Substitutions in a nanobody against a Rhodococcus DUF6968 domain-containing protein

Target sequence: MDELPTFIADDIVMARTFDSPNGQVVLEVNTPRPFDAAAPEGDYCCTFRISGNMDAPYDGFGGGVDAVQALLLALAMAHEELRQTSPELTFLGETNLGLPVLNIKPDNAIEAVVSFPAP

Starting nanobody, numbered sequentially like the target: DVQLVESGGGLVQAGGSLRLSCAASGFTGYVAVEYWGRQAPGKGREWVSGIFRLIGRIAYASSVKGRFTISRDNAKNTLYLQMNNLKPEDTALYYCVKFYVPVTDDDEPGGNGEYWGQGTQVTVSS

Structure prediction before any mutation:
Amino acid sequence: MDELPTFIADDIVMARTFDSPNGQVVLEVNTPRPFDAAAPEGDYCCTFRISGNMDAPYDGFGGGVDAVQALLLALAMAHEELRQTSPELTFLGETNLGLPVLNIKPDNAIEAVVSFPAP
Amino acid sequence: DVQLVESGGGLVQAGGSLRLSCAASGFTGYVAVEYWGRQAPGKGREWVSGIFRLIGRIAYASSVKGRFTISRDNAKNTLYLQMNNLKPEDTALYYCVKFYVPVTDDDEPGGNGEYWGQGTQVTVSS
């Protein structure tokens, strides 16, 4: 029986700050790591926290077969939480937050789409 | 038209049991993650238990491990949470969440990646 991973406050590997009319919201992401430290060849998790101009911090995570997949899923889940909780958020003045959005292609492949404004 | 409806909450004495259900309709794509969350008054939302389909895992918060069991009936498209040996600290609004991956780039309408039910209240008296 697996235990849900918990956010690690002193392990911030990356972060992004978003703006809203009422203040800033921050996404902080932990280093992807095995679900079970005793089984380092197993599946990975990637924990994250959303905090700032909100009632309470939100802690979540993505899971994957390795660090890359776990990170991508964590970022995609973080995107959905940011949109659901704070729909007015912007990044660099844009409503596109620059985080992955997942889709299923007709051939059953999972696609992660990220867009950035072109310079 | 995507909808999640929780049921099965109520008032129960400590040591008792409840089974929560989350009936889903309108999902035509892939549900990558399904989980039960809860929120106690004045507290943030927390994960209770989830099914992570991309890696075939089921995980539980440490506070409920060994007492709660998440399960799924695919034929009924229903997610369950069996809660045993309930404690007063389990009192919360319980809601189900699905991280939905649509078939195309279509996230309209009901095409957003994450869907939430309105929740079902669980109150555990001592």

Every structure and binding effect described here is a computational prediction rather than a measurement.

After T104V in CDR3, the binder was predicted to bind much more tightly. Threonine had only grazed target N103 and I104. Valine, similar in shape but nonpolar, packed against N103 and made a backbone hydrogen bond with I104, while binder N112 gained one with target L102. Valine favors an extended backbone, which may have helped the loop pair with this target strand. The variant became the parent sequence.

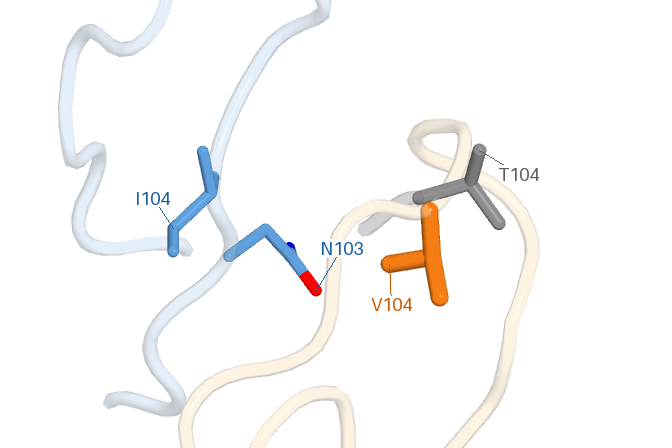
T104V beside target N103 and I104, with the old side chain gray, the new one orange and target residues blue. Only one of the repeated predictions is pictured each time, with dashes for its possible hydrogen bonds; some don't hold up in repeat predictions, and the text doesn't count them.

L54N, applied to CDR2, yielded a tighter predicted binder and was kept. Leucine had lain loosely near target G63, V65, Q69, L73 and I110. Asparagine hydrogen-bonded to the backbone of G63, suggesting that this exposed strand backbone was better served by a polar partner.

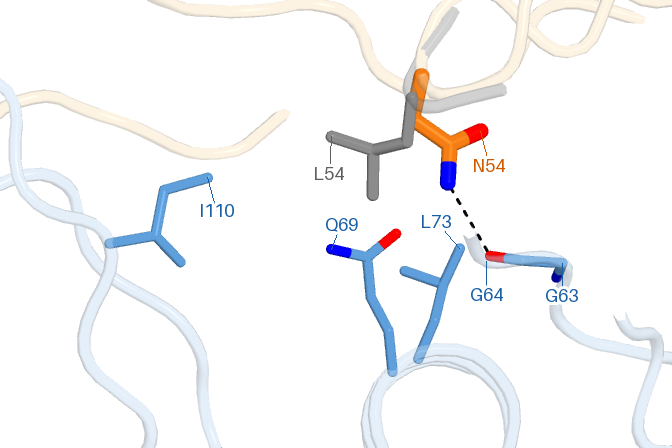
L54N with target G63, G64, Q69, L73 and I110.

If tested together, N112S and E114L in CDR3 should come out ahead of the parent sequence, according to the model. Serine kept asparagine's hydrogen bonds to the target L102 backbone but gave up contacts with target E80 and V101. The glutamate at binder position 114 had sat near the like charge of target E81, whereas leucine packed against both E80 and E81. Relief of that repulsion was plausible, though neither substitution could be credited alone. Both were carried forward.

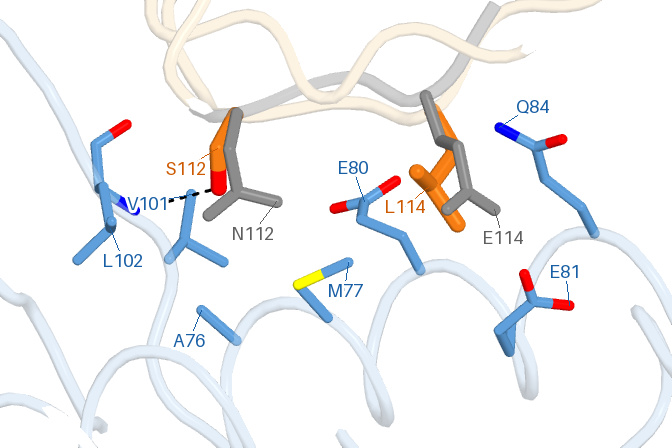
N112S and E114L with target E80, E81, Q84, V101 and L102.

Per the model, F99N in CDR3 probably impaired recognition severely. Phenylalanine had rested against target helix residues L73, A76 and M77 and strand residue L102. Asparagine reached only M77, presumably leaving this hydrophobic patch poorly covered. The parent sequence stayed unchanged.

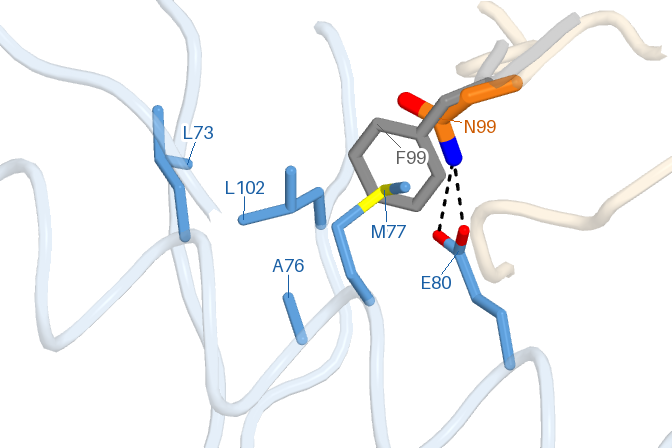
F99N with target L73, A76, M77, E80 and L102.

The G113T substitution in CDR3 boosted predicted affinity. Glycine had scarcely reached target E80. Threonine packed against it and hydrogen-bonded to both E80 and Q84, apparently supplying a short polar partner for this face of the helix. It joined the parent sequence.

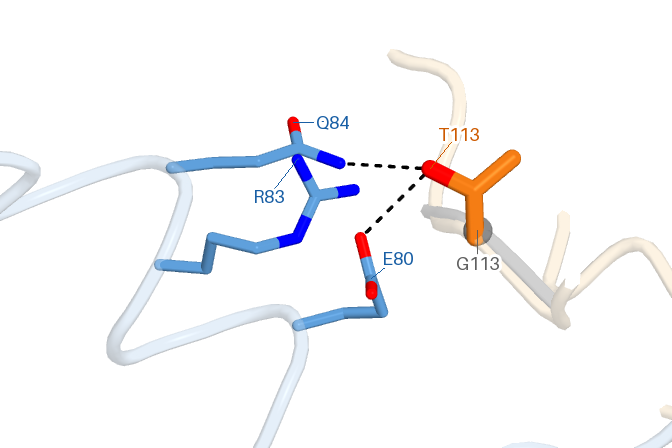
G113T with target E80, R83 and Q84.

After S112L, the binder was expected to bind much more loosely. Leucine packed against target A76 and L102 and kept the backbone pairing, but could not replace serine's side-chain hydrogen bond to the L102 backbone. Binder F99 also lost its contacts with those same two target residues, suggesting that leucine crowded it out. Serine was retained.

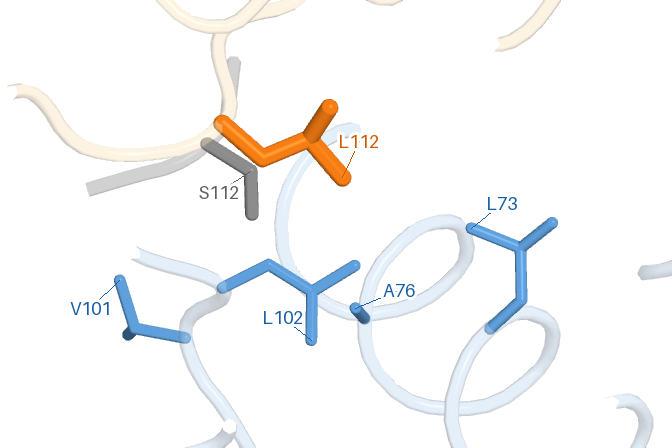
S112L with target L73, A76, V101 and L102.

Y30F in CDR1 and S112N in CDR3, applied together, yielded a looser predicted binder. Binder position 30 lost its packing against target I104. Asparagine touched target V101 and still bonded to the L102 backbone through its side chain, but the backbone-to-backbone bond disappeared, as did the contact between binder F99 and target L102. This variant alone could not apportion the loss, and neither substitution was kept.

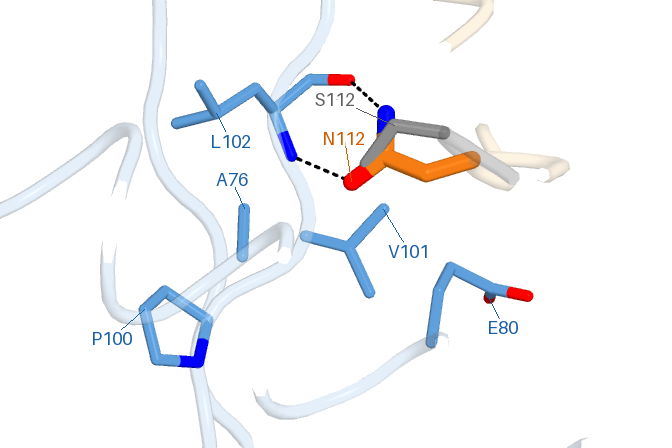
S112N with target A76, E80, P100, V101 and L102.

If F99R were tested, it should by prediction fall far behind the parent sequence. No reliable bound structure emerged, so its contacts could not be read. A charged side chain was probably ill suited to the target's hydrophobic L73, A76, M77 and L102, which phenylalanine had covered. The variant was dropped.

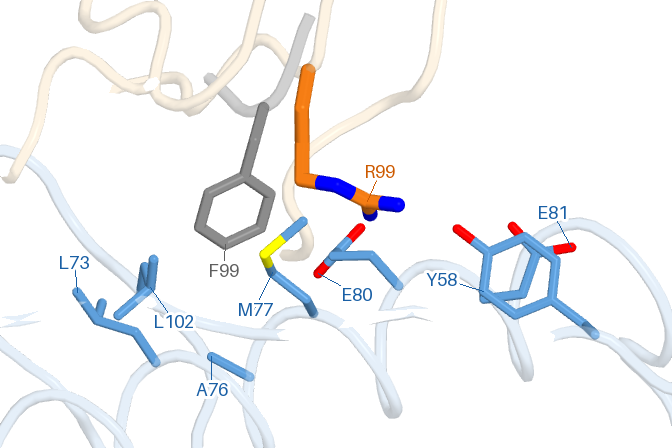
F99R with target residues including L73, A76, M77, E80 and L102.

Per the model, P109S in CDR3 probably left recognition intact. Neither proline nor serine made a lasting contact with the target, consistent with a position outside the interface. The parent sequence kept its proline.

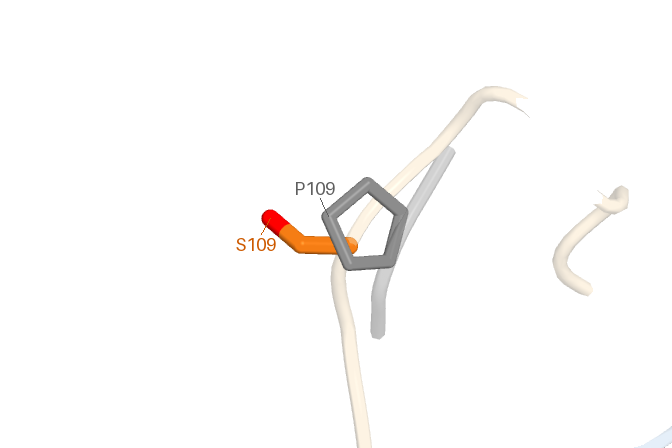
P109S, with no target residue close enough to draw.

The D105L substitution in CDR3 left predicted affinity about the same. Aspartate had brushed target loop residue P106, and leucine packed against it. One more nonpolar contact at the edge seemed to be worth little, and it was not adopted.

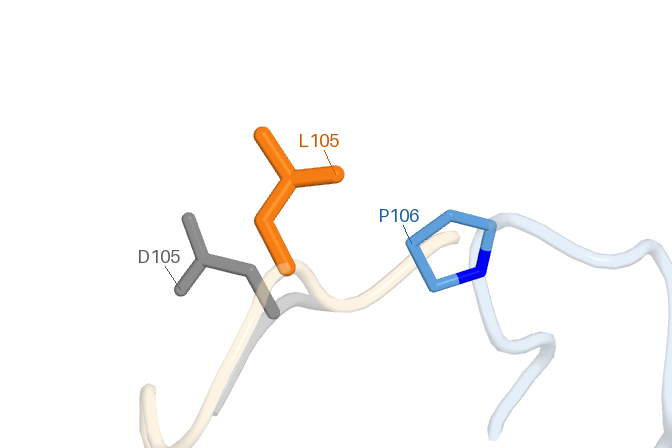
D105L with target P106.

After A59P in CDR2 and G110P in CDR3, the binder was predicted to bind as before. P59 packed against target D2 and L4 just as alanine had, and P110, like glycine, only skimmed target N103. Nearby packing shifted, with binder F52 trading target L4 for G62 and G63, to no evident net benefit. Neither proline was carried forward.

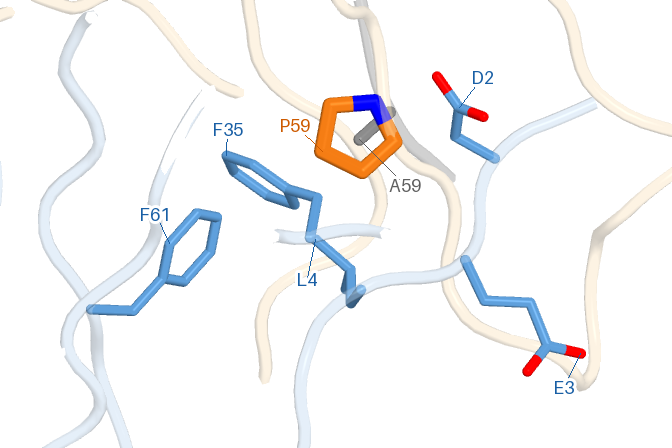
A59P with target D2, E3, L4, F35 and F61.

F99Q yielded a far looser predicted binder. Glutamine packed against target M77 and E80 and hydrogen-bonded to E80, but abandoned target L73, A76 and L102. A new polar bond apparently could not make up for the lost hydrophobic packing, and phenylalanine stayed.

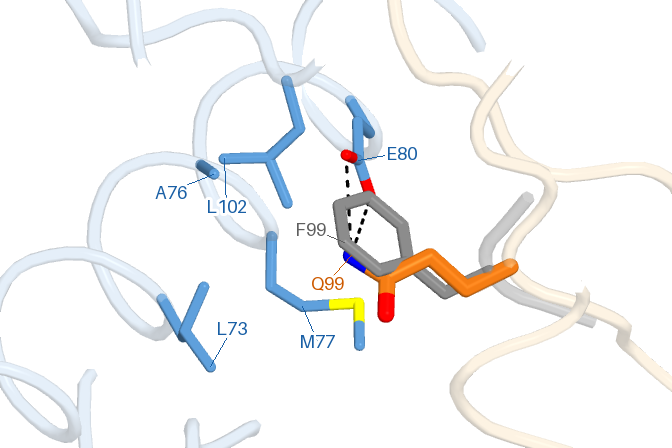
F99Q with target L73, A76, M77, E80 and L102.

If G110H were tested, the computation suggested, it should come out level with the parent sequence. Glycine's glancing contact with target N103 gave way to an equally faint one with target V101. The larger side chain found nothing firm to engage and was not kept.

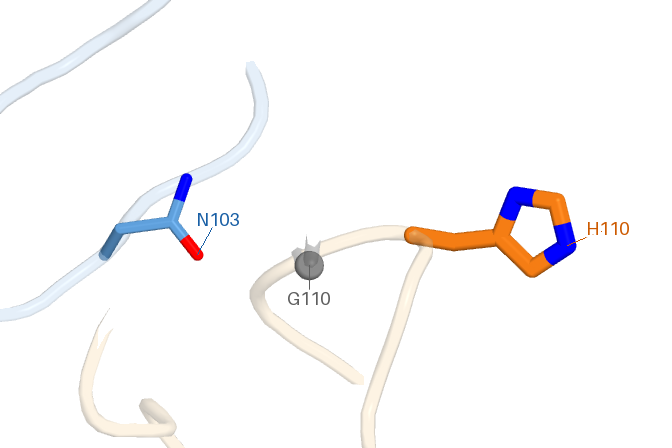
G110H with target N103.

Per the model, Y30F on its own probably preserved recognition. Phenylalanine packed against target I104 as tyrosine had, so the hydroxyl seemed dispensable. This pointed to S112N, alone or in combination, as the source of the earlier pair's loss. The parent sequence retained tyrosine.

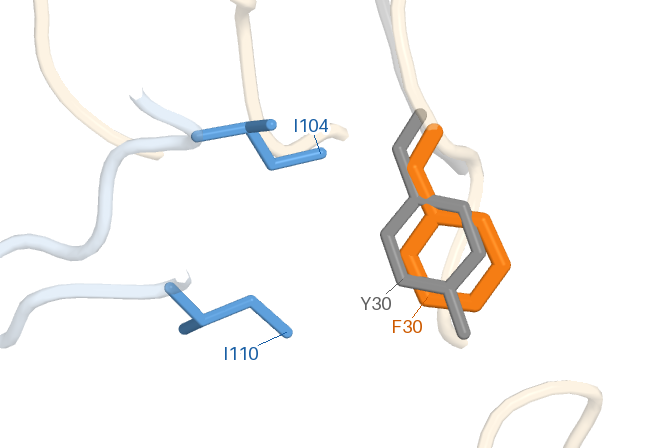
Y30F with target I104 and I110.

The I58L substitution in CDR2 made no real difference to predicted affinity. Both isomers made only marginal contact with target D2, so the change in branching had little to act on. It was not adopted.

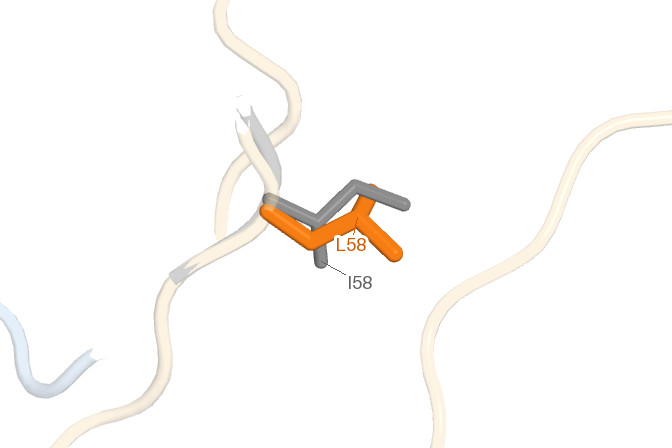
I58L, with no target residue near enough to be shown.

After V103S and D107P in CDR3, the binder was predicted to bind more tightly. Valine had packed against target I104, whereas serine only grazed N103 and I104, and neither residue at binder position 107 touched the target steadily. Elsewhere, binder W47 gained packing on target Y58 and binder F52 on target F35 and G62, while a few other contacts were lost. The local contacts did not explain the gain. Proline may have stiffened the loop, but the substitutions were not tried separately. Both entered the parent sequence.

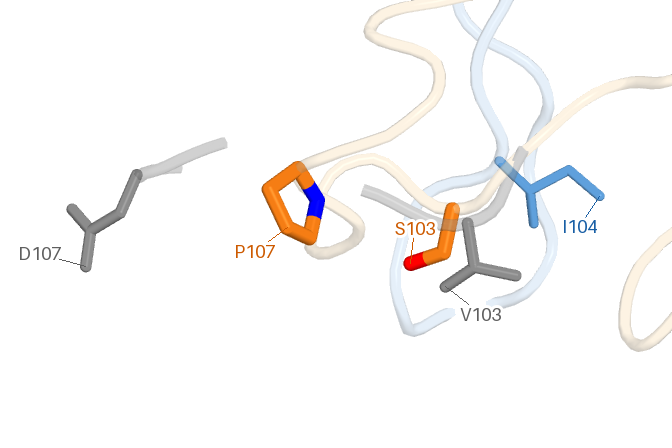
V103S and D107P with target I104.

F99W, applied to this binder, yielded a looser predicted binder of the target. Tryptophan kept phenylalanine's contacts with target A76, M77 and L102 and added L73. However, binder V33 lost target M77, and binder F52 lost target F35 and G62. The larger ring may have displaced its neighbors, although it cost less than the polar replacements had. It was dropped.

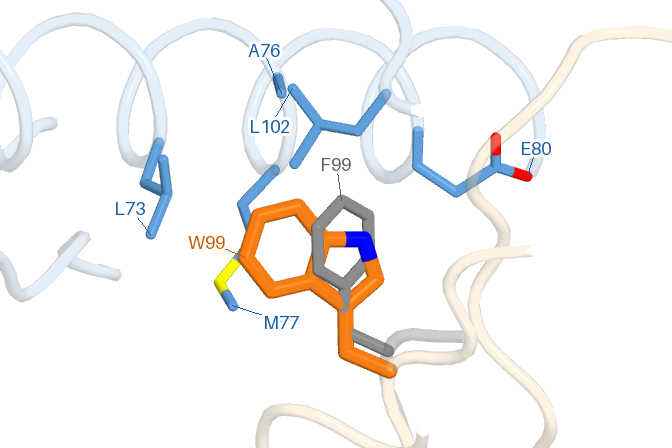
F99W with target L73, A76, M77, E80 and L102.

If S112V were tested, it should finish far behind the parent sequence, by the model's estimate. Serine's hydrogen bonds and packing with target L102 vanished, and valine lay loosely near target E80, R83 and Q84 instead. Binder T113 and W116 also lost their hydrogen bonds to Q84. As with leucine, a bulkier side chain lacking a hydrogen-bond donor seemed unable to sit properly beside the target strand. Serine remained.

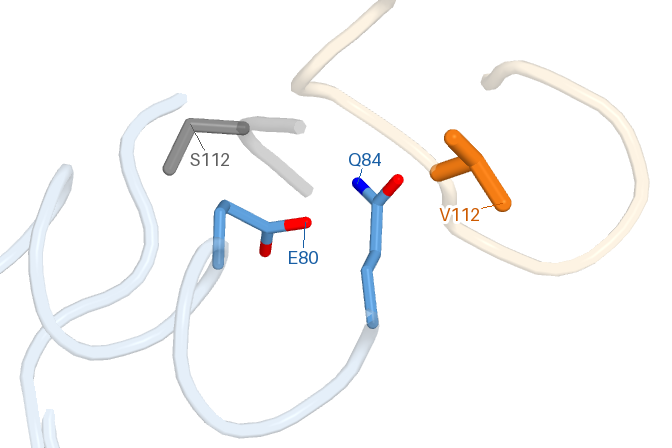
S112V with target E80 and Q84, the previous binder overlaid on the new pose.

The best design carried L54N, V103S, T104V, D107P, N112S, G113T and E114L. It was predicted to bind far better than the starting nanobody, with a confidently modelled interface.

Final sequence: DVQLVESGGGLVQAGGSLRLSCAASGFTGYVAVEYWGRQAPGKGREWVSGIFRNIGRIAYASSVKGRFTISRDNAKNTLYLQMNNLKPEDTALYYCVKFYVPSVDDPEPGGSTLYWGQGTQVTVSS

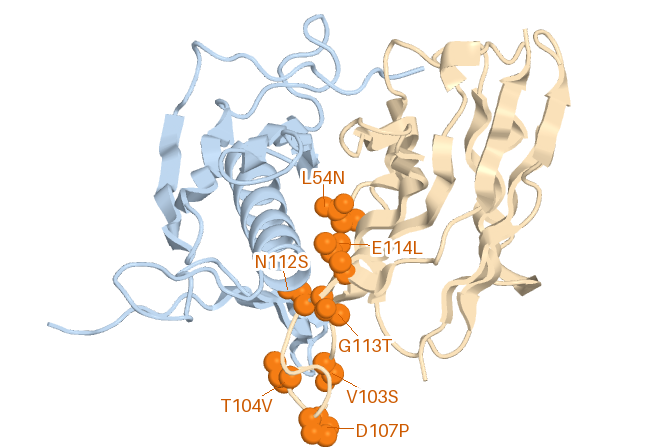
The whole final complex, with the target pale blue, the binder pale orange and the side chains that differ from the start as orange spheres.

Overall, the predictions favored a CDR3 that paired with the target strand from L102 to I104 while covering the adjacent helix. Phenylalanine suited binder position 99, against target A76, M77 and L102. Valine suited position 104, beside the strand, and serine suited position 112, where a small hydrogen-bond donor could reach the target L102 backbone. Facing target E80, E81 and Q84, the favored binder residues were threonine at 113 and uncharged leucine at 114, the latter tested only in a pair. In CDR2, asparagine at 54 gave the target G63 backbone a polar partner.

Binder W47 and F52 packed around target F61, binder R45 paired with target E81, and binder R57 with target D2 and D43, but these were never varied. Binder positions 30, 58, 59, 105, 109 and 110 tolerated the substitutions tried without predicted gain. The predictions argued against polar, charged or oversized residues at binder position 99, against larger nonpolar residues at 112, and, less directly, against an acidic side chain next to target E81.